The target is a rhodanese-like protein from Chytridiomycota incertae sedis, possibly a single domain of it.

Target sequence: MAAKYMEPEELAKMVKNKSLVSGRDYVIVDVRDEDFAGGHIPNARNIPSHEFLDATLDYVPALENTPRVIFHCALSQVRGPKCAKRFAGTLNELRAEKRALGKEQPVPEVYILRNGFEGWDQLYGNDKELVER

Starting nanobody, numbered sequentially along the chain: QVQLVESGGGLVQAGGSLRLSCAASGYLFSVYKMGWYRQAPGKERELVAGIGPVSGKTYYADSVKGRFTISRDNAKNTVYLQMNSLKPEDTAVYYCAAKDIFARGGPYWGQGTQVTVSS

Structure prediction before any mutation:
Amino acid sequence: MAAKYMEPEELAKMVKNKSLVSGRDYVIVDVRDEDFAGGHIPNARNIPSHEFLDATLDYVPALENTPRVIFHCALSQVRGPKCAKRFAGTLNELRAEKRALGKEQPVPEVYILRNGFEGWDQLYGNDKELVER
Amino acid sequence: QVQLVESGGGLVQAGGSLRLSCAASGYLFSVYKMGWYRQAPGKERELVAGIGPVSGKTYYADSVKGRFTISRDNAKNTVYLQMNSLKPEDTAVYYCAAKDIFARGGPYWGQGTQVTVSS
Repeated sequence: MAAKYMEPEELAKMVKNKSLVSGRDYVIVDVRDEDFAGGHIPNARNIPSHEFLDATLDYVPALENTPRVIFHCALSQVRGPKCAKRFAGTLNELRAEKRALGKEQPVPEVYILRNGFEGWDQLYGNDKELVER
Repeated sequence: QVQLVESGGGLVQAGGSLRLSCAASGYLFSVYKMGWYRQAPGKERELVAGIGPVSGKTYYADSVKGRFTISRDNAKNTVYLQMNSLKPEDTAVYYCAAKDIFARGGPYWGQGTQVTVSS
């Protein structure tokens, strides 16, 4: 299992870093449902956890070339970690297949944002560079 | 920029078959869920079938299950809808659609192809 926790302070530095581009250098995957609209991290990709888990393989091309992929839900206790582990496992299987064919490529580092969006909002909820409502 | 061109529509008798094709521009297939929608006169556009870009997981409206089959050929950037056992109720304009897997842009629509099923 390759997923690791990322502290909010580290992600906040990445989001504010003008040299890093969301979608290229990192991607935040927010697996919440209805509560995404009430506030979210800028440029986060939203896909409800059940949809992601139902067809994880379909999300690989959009994410596999990004150095860092950060998953979270509301608290990062159930949905976020589950999706991150599924994604990391899917990447491991695909990498084994590519290695067998002599075509191995670098894979993302997979993270779980500690304490999810609720922890993020508690720390940064008044910072418009870090929360969109 | 995504561009979609449908073909294969026409007039067919009830019980007959048609195969629709949707040719996509060459940068569509790996990050887009593809689907077929239809719109009959006076009705809202409805999802008919969808297919995931990699898993090939398919989705069908209840009204077409067992009769329609969606498939994709990623080498040709083309999505197909095989329509069998056609009914007059299937008469509609059929649209190919591409939706970003994270819904960040689009959906992108083709111009549509008419399917008319005579009784």

All structures and binding effects described here are computed estimates, and only experiments could confirm them.

## Gly52Ser and Arg104Leu

The first variant combined Gly52Ser in the binder's CDR2 with Arg104Leu in CDR3, and predicted affinity rose. Gly52 had only grazed the target's Asp58, whereas serine formed a hydrogen bond to it. Arg104 had rested against the target's Arg45, putting two positive charges close together, and leucine kept that contact without the charge.

Either effect could account for the gain, which came although binder Lys57 lost a hydrogen bond to the backbone of target Asp54 and binder Ile101 lost contact with Asp58. Both changes were carried forward as the current lead.

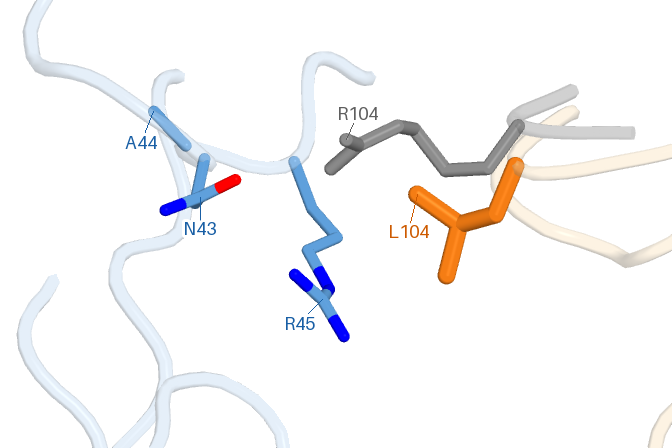
Arg104Leu near target Asn43, Ala44 and Arg45, with the old side chain in gray, the new one in orange and target residues in blue. Here and below, any dashes link polar atoms that lie close in one sampled model; the discussion ignores those that don't recur across predictions.

## Pro53Glu and Gly56Val

With Pro53Glu and Gly56Val in CDR2, computed binding went down sharply. Pro53 had lain against the target's Asp58 and Gly56 had brushed it, but the variant could not be placed reliably on the target, so its contacts were unknown. Glutamate may have been repelled by the aspartate, and replacing both a proline and a glycine may have reshaped the loop. Neither change was kept.

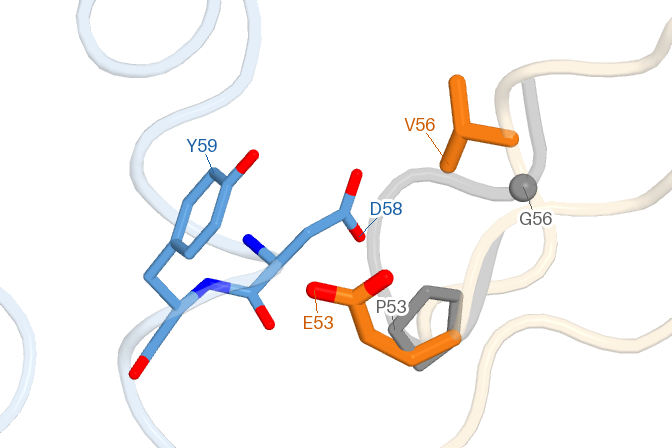
Pro53Glu and Gly56Val laid onto the earlier design's pose, beside target Asp58 and Tyr59.

## Ile101Val

Ile101Val in CDR3 left predicted binding essentially unchanged. Isoleucine had sat against the target's Tyr59, and valine, also branched and nonpolar but one carbon smaller, did the same. The extra carbon apparently contributed little, and the current lead kept Ile101.

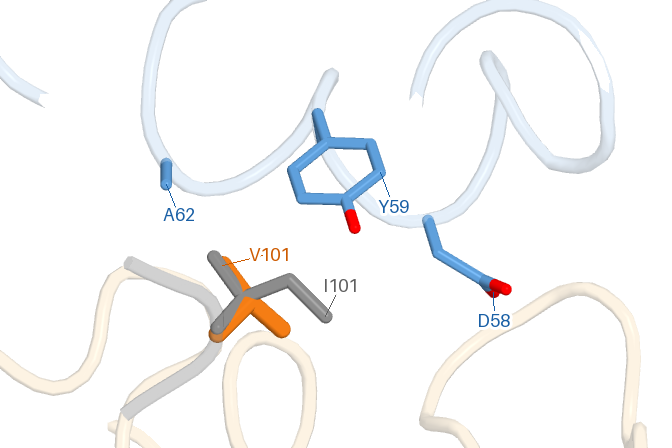
Ile101Val with target Asp58, Tyr59 and Ala62.

## Pro53Val and Gly56Glu

A variant carrying Pro53Val and Gly56Glu ranked far lower. Both original residues had bordered the target's Asp58, and no dependable binding geometry emerged for their replacements. Valine is nonpolar like proline but lacks the ring that restrains the backbone, while glutamate would add negative charge near Asp58. Either could have been responsible, and both were dropped.

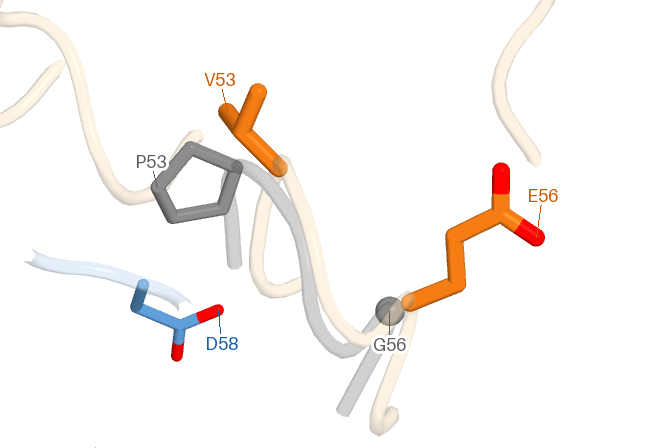
Pro53Val and Gly56Glu near target Asp58.

## Ser52Lys and Val54Tyr

Predicted affinity fell steeply when Ser52Lys was paired with Val54Tyr. In the current lead, Ser52 hydrogen-bonded to the target's Asp58, while Val54 nestled against Leu57, Asp58 and Pro61 and made a backbone hydrogen bond to Asp58. The variant's placement was too uncertain to assign contacts.

Lysine could in principle pair with an aspartate, but both replacements were much larger than the originals and may have crowded a closely fitted loop. The current lead stood.

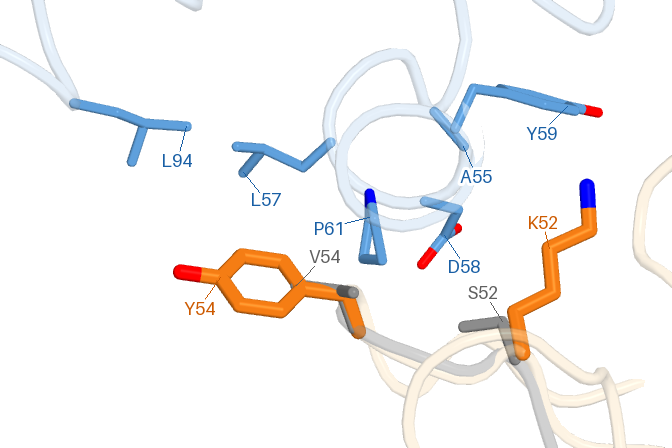
Ser52Lys and Val54Tyr with target residues including Leu57, Asp58, Tyr59 and Pro61.

## Pro53Val and Gly56Asn

Pro53Val with Gly56Asn greatly reduced predicted binding. Again the two residues flanking the target's Asp58 were replaced, and again the model found no convincing complex. Both new side chains were neutral, so charge repulsion could not explain every loss at this pair of positions. A disturbed loop shape fitted all three variants, although the roles of proline and glycine could not be separated. The variant was set aside.

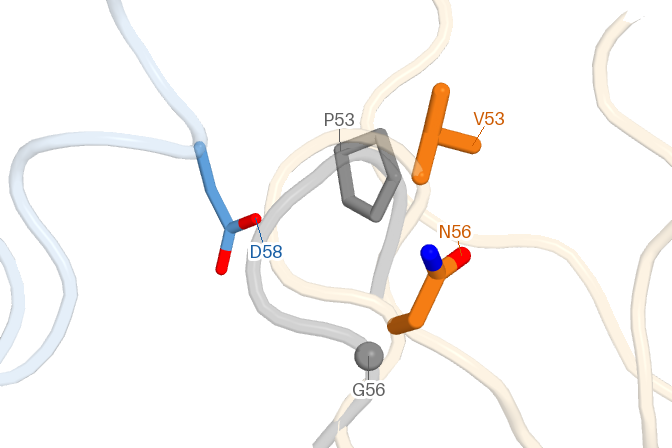
Pro53Val and Gly56Asn overlaid on the earlier design's pose, next to target Asp58.

## Ser30Leu

The single change Ser30Leu in CDR1 made computed binding go up. Serine had already touched the target's Pro61, and leucine kept the same partner while offering a larger nonpolar surface, probably a better match for the proline ring.

Elsewhere, binder Lys57 regained its hydrogen bond to the backbone of target Asp54, and binder Ile101 touched Asp58 again, so a small resettling of the interface may also have helped. This variant became the current lead.

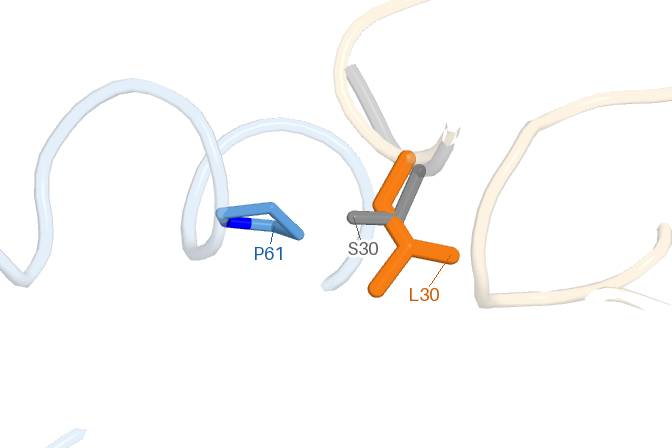
Ser30Leu beside target Pro61.

## Pro53Ser, Ile101Val and Phe102Met

Together, Pro53Ser, Ile101Val and Phe102Met ranked much lower than the current lead. Ser53 replaced proline's packing against the target's Asp58 with hydrogen bonds to that residue, including its backbone. Val101 kept Tyr59 but no longer reached Asp58. Phe102 had lain among the target's Arg45, Ile47, Tyr59, Ala62 and Leu63, and methionine retained all of these except Tyr59.

Since valine had been tolerated alone, the loss of the proline or of the aromatic ring was the likelier cause. The new hydrogen bonds did not compensate, and the variant was discarded.

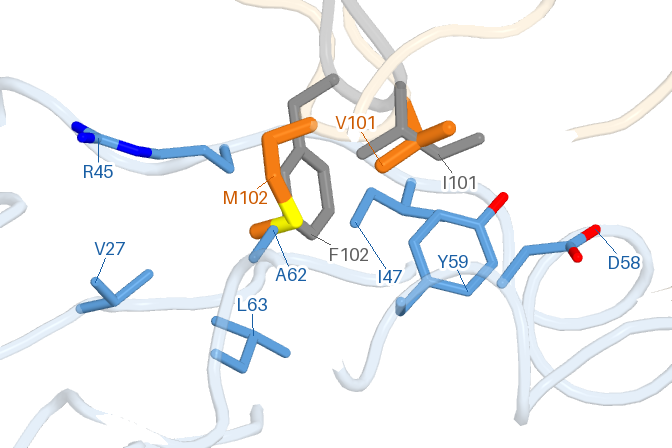
Ile101Val and Phe102Met among target residues including Arg45, Ile47, Tyr59, Ala62 and Leu63.

## Ser52Gly, Pro53Arg and Ile101Leu

Computed binding dropped heavily with Ser52Gly, Pro53Arg and Ile101Leu, and the binder shifted on the target. Gly52 gave up the hydrogen bond to the target's Asp58. Arg53 made a backbone hydrogen bond to that residue, but no salt bridge. Leu101 left Asp58 and Tyr59 for Arg45, Ile47, Ala62 and Leu63, the patch that had held binder Phe102 in the current lead.

CDR1 moved too: Leu30 traded the target's Pro61 for Ala62, Val31 lost both, and Tyr32 met Asp58 and Tyr59. This arrangement appeared to be a poorer fit, though no single change could be blamed. None was retained.

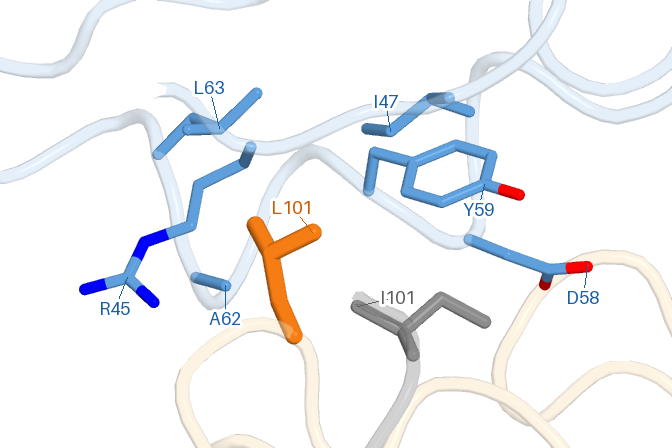
Ile101Leu with target Arg45, Ile47, Asp58, Tyr59, Ala62 and Leu63.

## Ser52Ile and Phe102Tyr

Ser52Ile combined with Phe102Tyr caused a large fall in predicted affinity. No trustworthy pose was obtained, leaving only the old contacts to reason from. Isoleucine removed the hydroxyl that had bonded to the target's Asp58 and added bulk. Tyrosine may have pushed a hydroxyl into the largely nonpolar patch around Ile47, Ala62 and Leu63. The two effects were not separated, and the current lead remained.

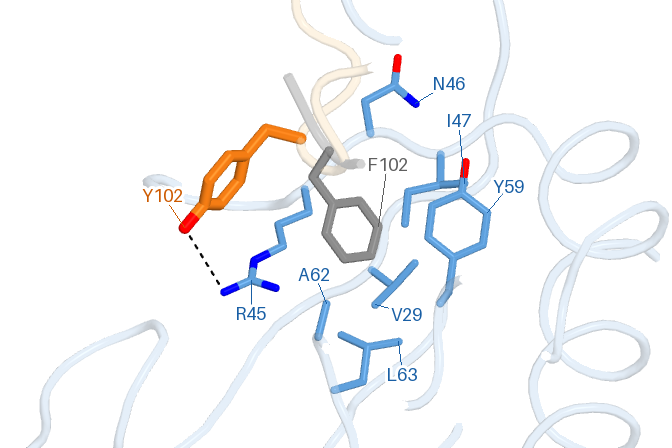
Phe102Tyr with target residues including Arg45, Ile47, Tyr59, Ala62 and Leu63.

## Pro53Gln and Leu104Phe

The variant with Pro53Gln and Leu104Phe ranked far below the current lead. Pro53 had rested on the target's Asp58 and Leu104 on Arg45, but where their replacements sat could not be established. An aromatic ring can stack favorably with arginine, yet any such benefit might have been masked by losing the proline. The result therefore said little about Phe104 itself, and neither change was adopted.

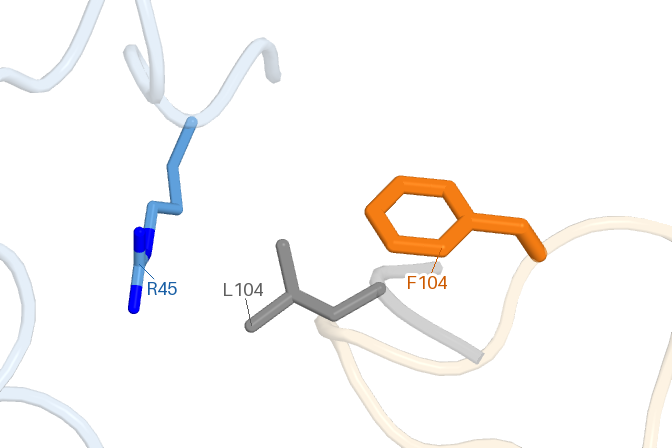
Leu104Phe laid onto the earlier design's pose, beside target Arg45.

## Ala103Gly

Predicted binding stayed about the same after Ala103Gly in CDR3. Neither residue made a persistent contact with the target, despite lying between the contacting Phe102 and Leu104. The methyl group seemed dispensable, and the current lead kept alanine.

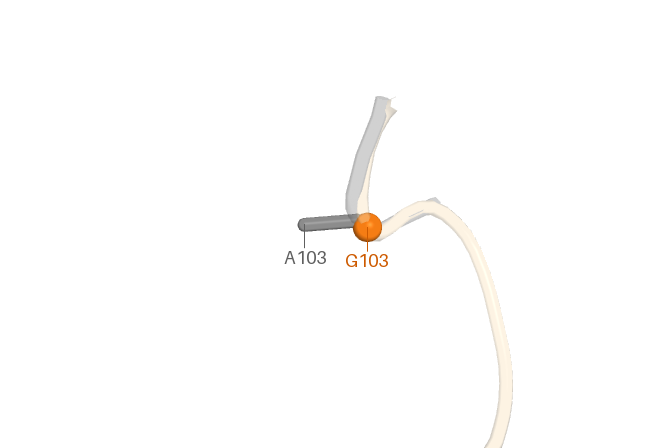
Ala103Gly, with no target residue close enough to be drawn.

## Leu28Asn, Ile101Val and Ala103Gly

Leu28Asn in CDR1, together with Ile101Val and Ala103Gly, improved predicted binding. Leu28 had made no lasting contact, while asparagine just brushed the target's Pro61. Val101 stayed on Tyr59 and gave up Asp58, and position 103 still had no steady partner.

The two CDR3 changes had each been neutral alone, which hinted at Asn28 or a combined effect. Leu28Asn was never tested alone, however, and the contacts did not explain the gain. All three changes entered the current lead.

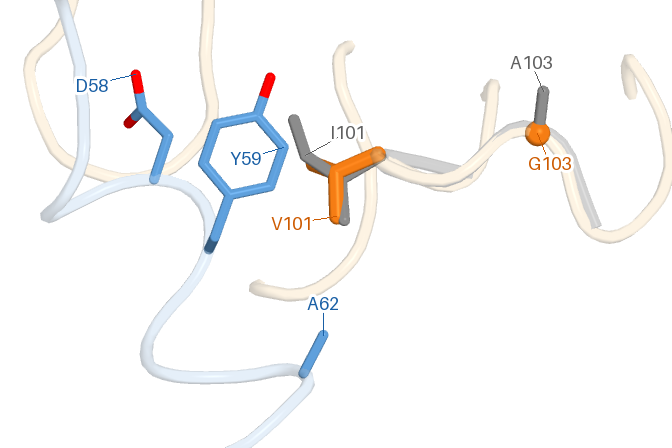
Ile101Val and Ala103Gly with target Asp58, Tyr59 and Ala62.

## Pro53Leu

On its own, Pro53Leu sent computed binding sharply down. Proline had fitted against the target's Asp58, whereas leucine held no stable contact, and the neighboring binder Val54 lost its backbone hydrogen bond to Asp58.

This variant isolated position 53 and suggested that proline shaped CDR2 so that its backbone could engage the aspartate. That reading fitted the large losses in every variant replacing it, whether with a charged, polar or nonpolar residue. Pro53 stayed.

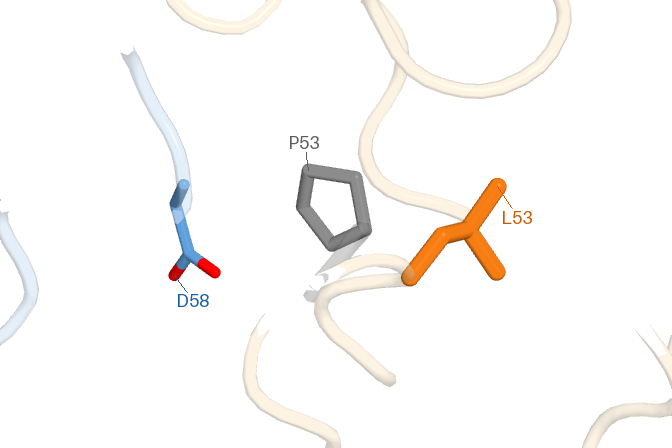
Pro53Leu next to target Asp58.

## Phe102Gln

Predicted affinity fell substantially with Phe102Gln. Glutamine formed a hydrogen bond to the target's Arg45 and still touched Arg45 and Ala62, but lost phenylalanine's contacts with Ile47, Tyr59 and Leu63. The polar bond apparently could not repay the lost hydrophobic packing. With the methionine and tyrosine variants, this suggested a site suited to a fully nonpolar aromatic ring, and Phe102 was kept.

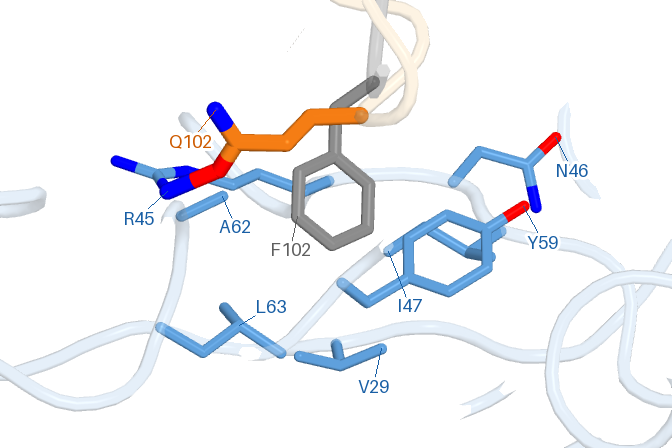
Phe102Gln with target residues including Arg45, Ile47, Tyr59, Ala62 and Leu63.

## The final design and what the predictions favor

The best design carried Leu28Asn, Ser30Leu, Gly52Ser, Ile101Val, Ala103Gly and Arg104Leu. It ranked far higher than the starting nanobody, and its interface was predicted with confidence.

Final sequence: QVQLVESGGGLVQAGGSLRLSCAASGYNFLVYKMGWYRQAPGKERELVAGISPVSGKTYYADSVKGRFTISRDNAKNTVYLQMNSLKPEDTAVYYCAAKDVFGLGGPYWGQGTQVTVSS

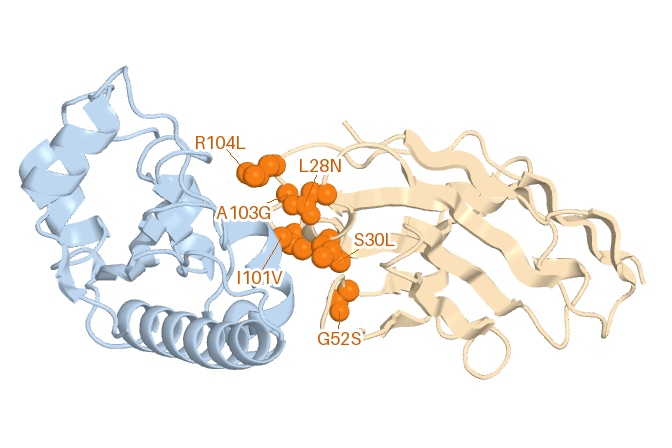
The final complex, with the target in pale blue, the binder in pale orange and side chains that differ from the start as orange spheres.

The predictions favored two anchors. One was CDR2 gripping the target's helical Asp58, with a small hydrogen-bonding side chain at binder position 52, proline at 53, and further hydrogen bonds from Ser55 and the Val54 backbone. Beside it, binder Lys57 formed a salt bridge with target Asp54, although neither Lys57 nor Ser55 was varied. The other anchor was binder Phe102, set among the target's Arg45, Ile47, Tyr59, Ala62 and Leu63.

Around these anchors, the predictions favored nonpolar side chains: leucine at binder position 30 against target Pro61, isoleucine or valine at 101 against Tyr59, and leucine at 104 against Arg45, though that last change was only tested alongside Ser52. Position 103 accepted alanine or glycine.

The clearest things to avoid were replacing Pro53 and trading Phe102's packing for a polar contact. Bulky residues at 52 or 54, replacements for Gly56 and a positive charge facing Arg45 also looked unfavorable, but that evidence came only from combined changes.